# Designing a minibinder for Rhodanobacter chorismate lyase

The target is chorismate lyase from Rhodanobacter.

Target sequence: MFTPWWRQRRACCPQASGTAPCRRWLRIAPASLVAALPALDSVLYMPLAARGPELSALPRGLLAETPQLAPLLRVRWLMAVSVIAVDGPHEWIDGLDRTGQPCVRLHLLPDTDYLGWDRLLAGGEPAAAMPRTPHLQAVDAYPLRFHRRRLAGLDVLRGELAAGLSPLGRQLAGRIAYVHTGQRDRQFR

Starting binder: MRRRRRRRSREEEEEEELRRIIRRWAELYSKELGGLSDAKFELLMEYLLKHFKGEEYMSFEELLAQ

A model of the two together, with the target as the first chain:
């Protein structure tokens, strides 16, 4: 009776398992995204590329404290996805760079502040669907809380590992990390 | 010889912390550029600091051409 989902991944995209995913595309500036992140409380953060923005496209007045967060500064668009899978509903947001390539994923956890999540999405401007569907494998997966502070006149984004996740939140985060990163635990600094 | 450091103002402490963060970013870009000499790395540090603060001079490409 039981068949692990990951054994059937070739027949489905990673998030499709029985109903078509609901997708929404939104335009967003990096500053708006960064301003909304702290309200999420605990969320699963997955950098999909190991790169920050190009020097010519680096946002002014906005900085990430660690390189693992640098991909967030590439984001210009969001693709919000909702799907009902065998184990229940899943929601995530892909941050896309100016060419439409995914650079980050934020995955909803039971511990995520759902009001903060909906407000992040409401802050984006509706946009037309992007033309490409890239293949995704995350570099890492971190359950994080985000913080912003002012430092020397700059907005600095910081992330810390989320402590005190519910048992369900820990189980879900671990399962998603296994599926998308090949089971690499990386220490967040 | 190393002098004993006086107590820093809050502004000085924040600037030092900012430089540590900027150094992490400079290391990221230096790796992407195939490694920079110490002199070019310091130019990158100065460029990044000024860029984040909104102080424009020349592009980093122009700095490297010096």
């Amino acid at each position: 009776m039981f068949t692990p989902w990951w054994r059937q991944r070739r027949a489905c995209c990673p998030q499709a398992s029985g109903t078509a995913p609901c997708r929404r595309w939104l335009r967003i500036a990096p500053a708006s995204l960064v301003a909304a992140l702290p309200a999420l409380d605990s969320v699963l953060y997955m950098p999909l590329a190991a790169r920050g923005p190009e020097l010519s496209a680096l946002p002014r007045g906005l900085l990430a404290e660690t390189p693992q967060l640098a991909p967030l500064l590439r984001v210009r668009w969001l693709m919000a996805v909702s799907v009902i899978a065998v184990d229940g509903p899943h929601e995530w947001i892909d941050g896309l760079d100016r060419t439409g390539q995914p650079c980050v994923r934020l995955h909803l956890l039971p511990d995520t502040d759902y009001l903060g999540w909906d407000r992040l999405l409401a802050g984006g401007e509706p946009a037309a669907a992007m033309p490409r569907t890239p293949h995704l494998q995350a570099v890492d997966a971190y359950p994080l809380r985000f913080h912003r502070r002012r430092l020397a006149g700059l907005d600095v984004l910081r992330g810390e590992l989320a402590a005190g996740l519910s048992p369900l939140g820990r189980q879900l985060a671990g399962r998603i990390a296994y599926v998308h990163t090949g089971q690499r635990d990386r220490q967040f600094r | 010889m190393r002098r004993r450091r006086r107590r820093r103002s809050r502004e000085e402490e924040e600037e030092e912390e900012l430089r540590r963060i900027i150094r992490r970013w400079a290391e990221l870009y230096s790796k992407e550029l195939g490694g920079l000499s110490d002199a070019k790395f310091e130019l990158l540090m100065e460029y990044l600091l000024k860029h984040f603060k909104g102080e424009e001079y020349m592009s980093f490409e122009e700095l490297l051409a010096q």

No experiment stands behind these structures or outcomes; all are computed predictions.

## Mutant 1

Problem: The starting binder is the first incumbent. Would you expect its Glu32Gln replacement to destabilise the complex?

Solution: No, predicted stability stays about the same. Glu32, in the binder's first helix, only grazes target Arg51 and Gly52. Glutamine adds a hydrogen bond to the Gly52 backbone without evident benefit, and the incumbent stays.

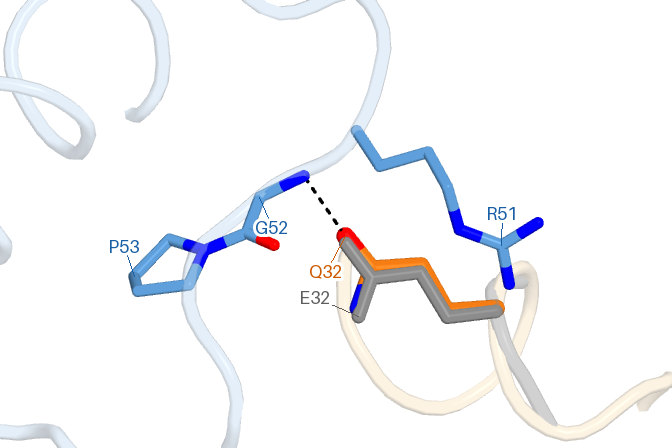
Glu32Gln beside target Arg51, Gly52 and Pro53, with the old side chain gray, the new one orange and target residues blue. These views use one predicted model apiece and draw its polar contacts as dashes; some don't hold up in repeat predictions, and the text doesn't count them.

## Mutant 2

Problem: Should His51Tyr, in the binder's second helix, leave binding intact or change it?

Solution: Change it, for the better, the prediction says. Histidine hydrogen-bonds to the target's Leu58 backbone and rests against Leu58 and Arg60. Tyrosine keeps these contacts and reaches Leu55, touching it and bonding to its backbone. The longer aromatic side chain probably spans this stretch better. This mutant becomes the incumbent.

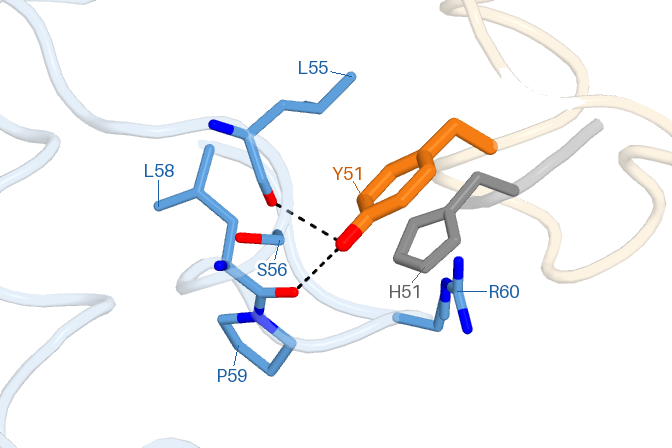
His51Tyr with target Leu55, Leu58 and Arg60.

## Mutant 3

Problem: Is binding gained or reduced with Trp25Leu, in the first helix?

Solution: Greatly reduced, by prediction. Tryptophan nestles among target Pro53, Leu58, Leu63, Ala64, Pro67, Ala70 and Leu73, and hydrogen-bonds to the Ala64 backbone. Leucine merely brushes Leu58 and Leu63. Though hydrophobic, it seems too small for this pocket, and its side chain cannot donate a hydrogen bond. Trp25 stays.

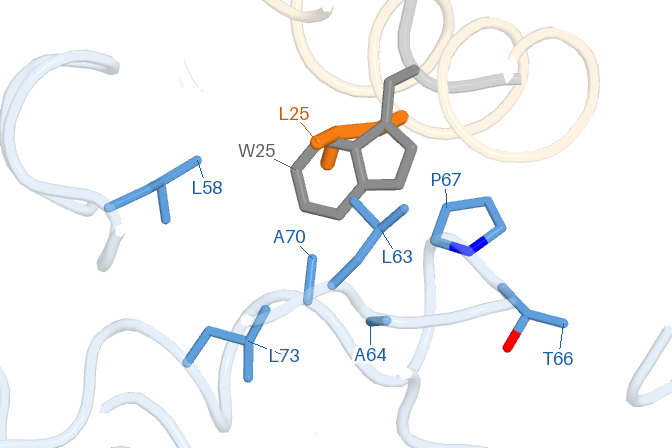
Trp25Leu among target Leu58, Leu63, Ala64, Pro67, Ala70 and Leu73.

## Mutant 4

Problem: Would Tyr29His, one turn further along, likely compromise the binder's hold?

Solution: Yes, the predicted hold weakens. Tyrosine lies against target Leu55 and hydrogen-bonds to the Pro53 backbone, whereas histidine scarcely reaches Pro53. A smaller, more polar ring probably covers this nonpolar patch poorly. The incumbent stands.

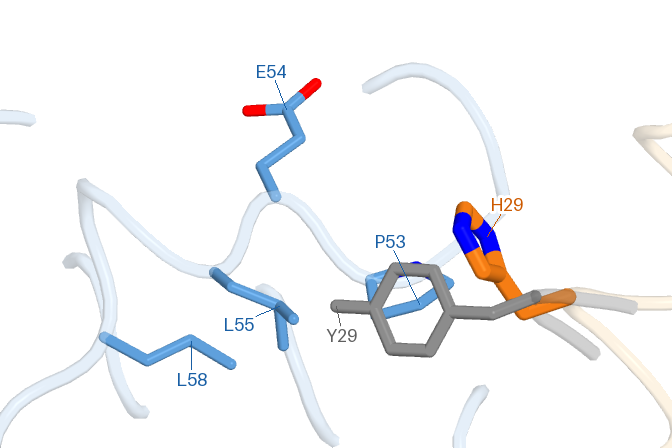
Tyr29His near target Pro53 and Leu55.

## Mutant 5

Problem: Would you expect Ile22Val in the first helix, with Phe52Tyr and Lys53Met in the second, to destabilise the complex?

Solution: Yes, the complex is predicted to be much less stable. The shorter Val22 nearly loses target Leu63. Tyr52 keeps phenylalanine's contacts with target Leu58, Leu63 and Gly61 and adds Leu154, which Met53 also meets more fully than lysine did. Binder Trp25 loses target Pro67. Placing a hydroxyl among leucines could be costly, but no replacement can be blamed individually. None is kept.

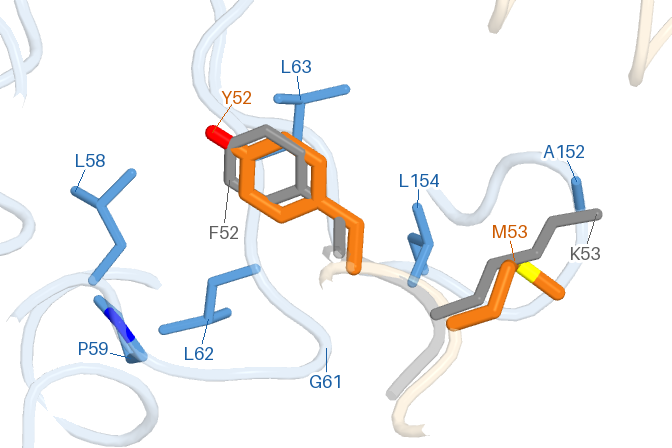
Phe52Tyr and Lys53Met near target Leu58, Gly61, Leu63 and Leu154.

## Mutant 6

Problem: Should Arg24Phe, in the first helix, leave binding intact or change it?

Solution: Change it, much for the worse, according to the prediction. Arginine hydrogen-bonds to the target's Glu65 backbone and leans on Pro67. Phenylalanine keeps only the Pro67 contact, while neighbouring binder Trp25 loses its own. A rigid, uncharged ring may be a poor match beside acidic Glu65. The incumbent remains.

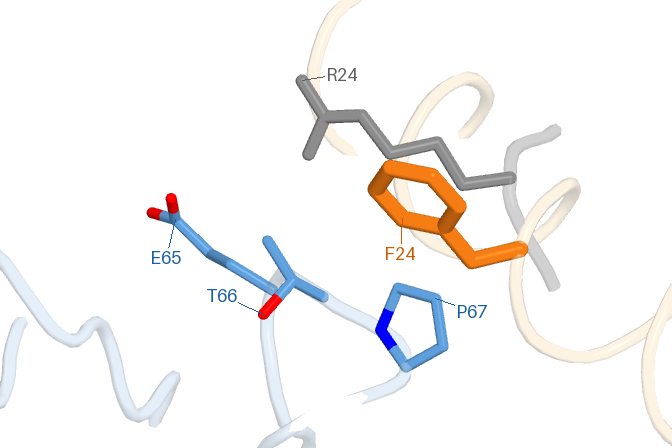
Arg24Phe beside target Glu65, Thr66 and Pro67.

## Mutant 7

Problem: Is binding gained or reduced with Leu18Gln, in the first helix?

Solution: Predicted binding is sharply reduced. Leucine sits against target Ala152 and Leu154. Glutamine retains both, adds Leu151 and hydrogen-bonds to the Leu151 and Ala152 backbones. Those extra contacts apparently cannot repay the cost of taking a polar amide out of water into hydrophobic surroundings. Leu18 stays.

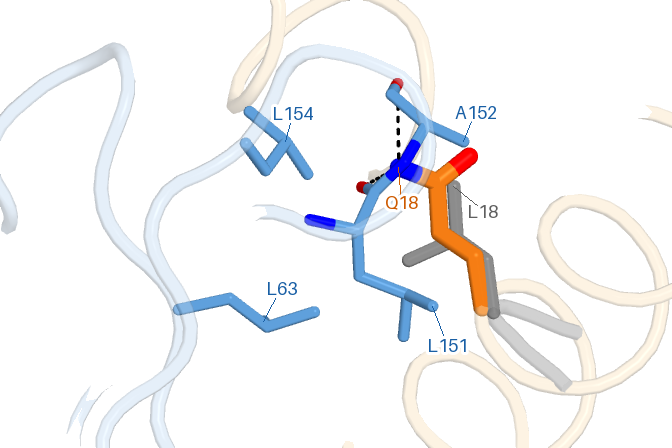
Leu18Gln with target Leu151, Ala152 and Leu154.

## Mutant 8

Problem: Would Arg24His likely compromise the binder's hold?

Solution: Yes, the modelled hold loosens. Histidine preserves arginine's hydrogen bond to the target's Glu65 backbone and its Pro67 contact, so that bond alone is not enough. Binder Trp25 and Leu28 both lose Pro67. Like phenylalanine, this mostly uncharged ring may disturb its neighbours' fit. The incumbent is unchanged.

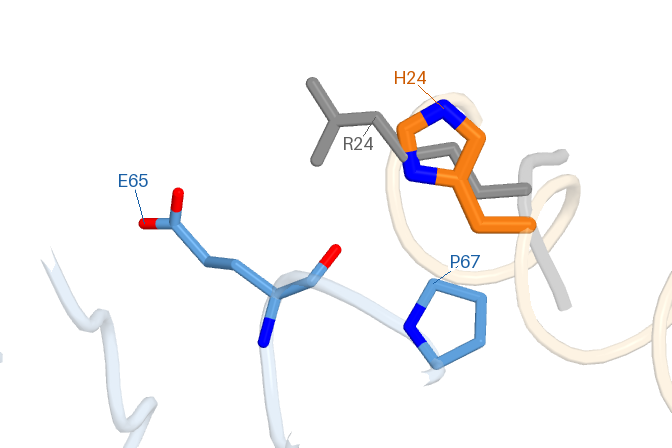
Arg24His beside target Glu65 and Pro67.

## Mutant 9

Problem: Would you expect Leu18His, Tyr51Trp and Glu56Trp together to destabilise the complex?

Solution: Yes, severely, in the prediction. No reliable bound arrangement emerges, so the new contacts are unknown. The replacements remove the leucine against target Ala152 and Leu154, the tyrosine bonded to the Leu55 and Leu58 backbones, and the loop glutamate's salt bridge to Arg60. Polarity at binder position 18 is a suspect, given Leu18Gln, but the bulky tryptophans could also contribute. All are discarded.

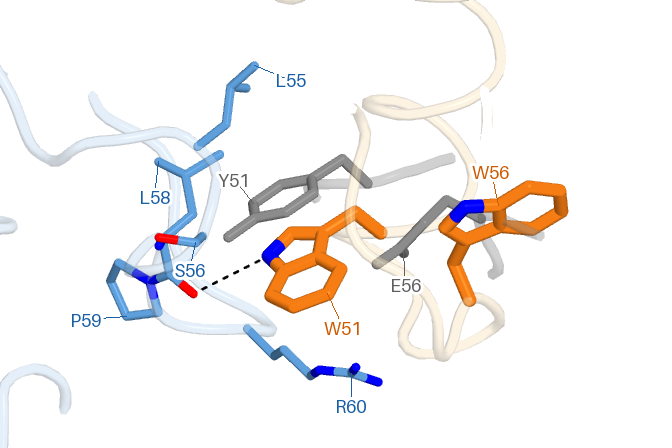
Tyr51Trp and Glu56Trp near target Leu55, Leu58 and Arg60.

## Mutant 10

Problem: Should Arg24Lys, Leu28Phe and Tyr29Phe, all in the first helix, leave binding intact or change it?

Solution: They are predicted to change it for the better. Lys24 keeps a flexible positive side chain but only skims target Glu65 and Pro67, giving up arginine's hydrogen bond. Phe28 touches target Pro53 as well as the Pro67 that leucine reached. Phe29 trades tyrosine's bond to the Pro53 backbone for nonpolar contact with that residue, and retains Leu55.

Elsewhere, binder Trp25 gains target Thr66 and binder Tyr51 bonds to Arg60, while binder Ile22 loses Leu63. Aromatic rings often sit well against prolines, which may explain the gain, but the credit belongs to the set. All three enter the incumbent.

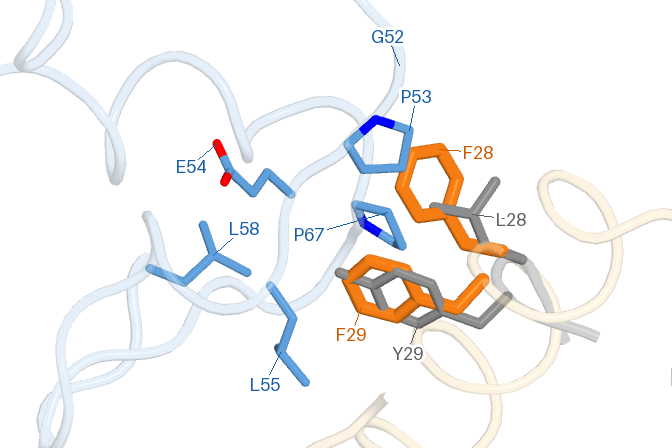
Leu28Phe and Tyr29Phe with target Pro53, Leu55 and Pro67.

## Mutant 11

Problem: Is binding gained or reduced with Phe29Tyr, Glu32Gln and Glu56Ala?

Solution: Neither; predicted binding is about unchanged. Tyr29 meets target Pro53 and Leu55 as phenylalanine does, and Gln32 meets Pro53 as glutamate does. Ala56 forfeits the salt bridge to target Arg60, and binder Tyr51 loses its bond there too. Either ring seems acceptable at position 29, though offsetting effects are possible. The incumbent stays.

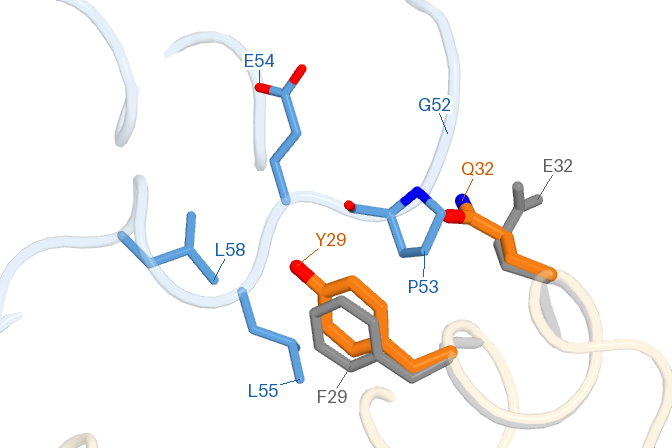
Phe29Tyr and Glu32Gln near target Gly52, Pro53 and Leu55.

## Mutant 12

Problem: Would Glu32Gln alone likely compromise the present incumbent's hold?

Solution: Unlikely; the predicted hold stays much the same. Both side chains touch target Pro53, and binder Tyr51's lost hydrogen bond to Arg60 has no evident cost. As in the starting binder, charge at position 32 appears unimportant. Glu32 remains.

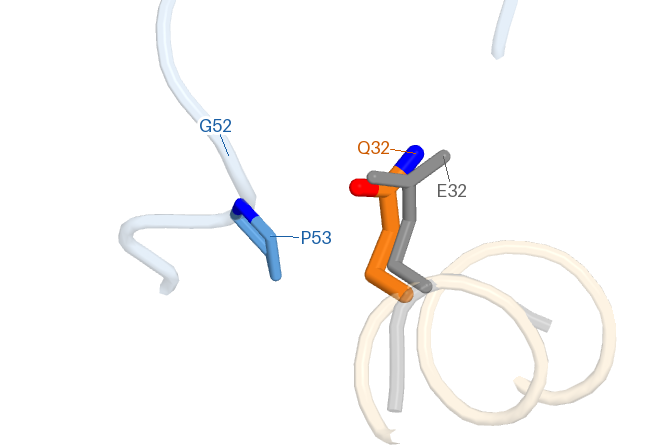
Glu32Gln beside target Gly52 and Pro53.

## Mutant 13

Problem: Would you expect Leu18Met, Phe28Ser and Tyr29's successor Phe29 changed to methionine (Phe29Met) to destabilise the complex?

Solution: Yes, predicted stability falls. Met18 adds target Leu63 and Leu151 to leucine's contacts. Ser28 and Met29 keep Pro67 and Leu55 respectively, but both lose Pro53. Binder Ile22 regains target Leu63, while binder Trp25 loses its packing with Ala64 and Tyr51 loses Arg60. Removing both rings from Pro53 is a plausible cause, though not an isolated one. None is carried forward.

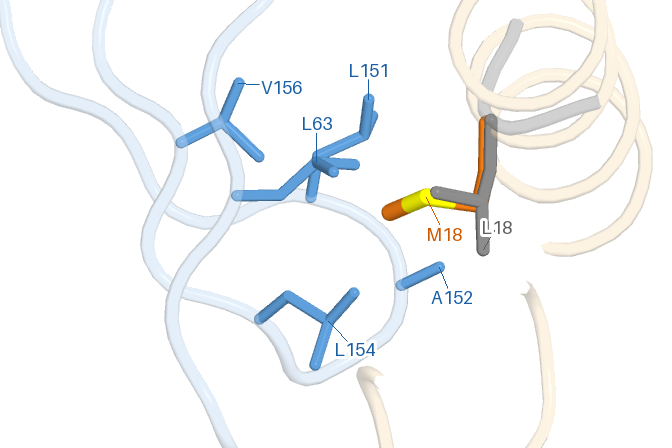
Leu18Met among target Leu63, Leu151, Ala152 and Leu154.

## Mutant 14

Problem: Should Glu56Ala alone, in the binder's loop, leave binding intact or change it?

Solution: Leave it essentially intact, the prediction says. Alanine makes no lasting target contact, and both the salt bridge and binder Tyr51's hydrogen bond to target Arg60 disappear. Perhaps water competes for these charged groups, leaving their pairing worth little. The incumbent keeps Glu56.

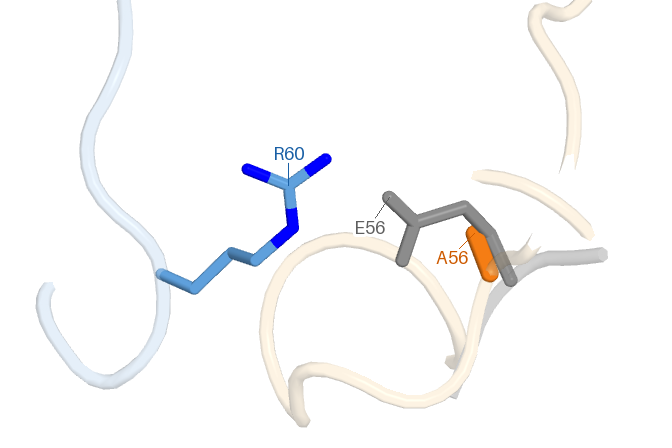
Glu56Ala near target Arg60.

## Mutant 15

Problem: Is binding gained or reduced with Phe60Tyr, in the binder's third helix?

Solution: Neither; the prediction hardly moves. Phenylalanine touches target Leu55, while tyrosine has no persistent contact. Other binder residues, including Phe29 and Tyr51, also meet Leu55, which may make this contact dispensable. Phe60 is retained.

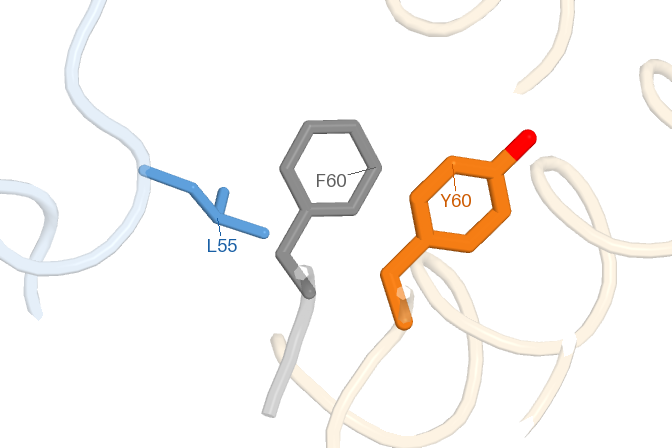
Phe60Tyr near target Leu55.

## Mutant 16

Problem: Would Leu63Phe, in the binder's third helix, likely compromise its hold?

Solution: Unlikely; the hold is predicted to tighten. Neither side chain consistently touches the target, so the contacts do not explain the gain. The larger ring might help the binder's own helices pack together, but that is conjecture. This mutant becomes the incumbent.

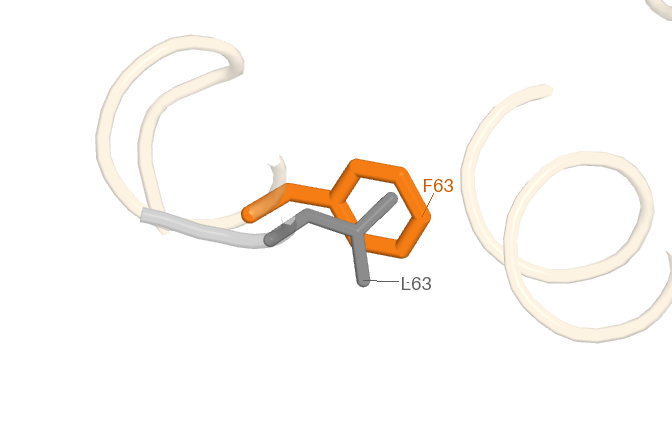
Binder Leu63Phe, with no target residue close enough to be drawn.

## What the target asks of a binder

The best design carries His51Tyr, Arg24Lys, Leu28Phe, Tyr29Phe and Leu63Phe. It is predicted to bind far better than the starting binder, with a confidently modelled interface.

Final binder: MRRRRRRRSREEEEEEELRRIIRKWAEFFSKELGGLSDAKFELLMEYLLKYFKGEEYMSFEEFLAQ

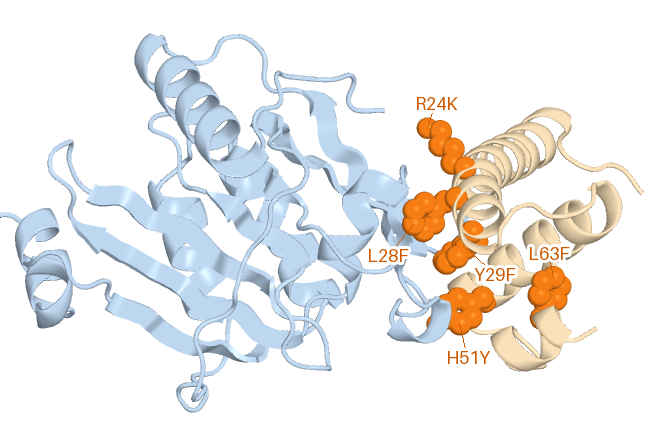
The final complex, with the target pale blue, the binder pale orange and side chains that differ from the start as orange spheres.

The predictions favor a largely hydrophobic face on the binder's first two helices. Trp25 fills the pocket around target Leu58, Leu63 and Ala70 and bonds to the Ala64 backbone. Leu18 covers target Ala152 and Leu154, and Tyr51 bonds to the Leu55 and Leu58 backbones. Phenylalanine suits position 28, against target Pro53 and Pro67, and phenylalanine or tyrosine suits position 29, against Leu55, although the evidence for Phe28 comes from combined replacements. Position 24 appears to prefer arginine or lysine, and Phe63 helps without steady target contact.

Binder Glu14, Glu17, Ile21, Tyr47, Leu48 and Phe52 also line the interface but are never varied alone. Positions 32, 56 and 60 tolerate the replacements tried. The predictions argue against shrinking Trp25, putting glutamine at 18 or histidine at 29, and placing a ring at 24. They also warn against adding hydrogen bonds at the expense of a good nonpolar fit.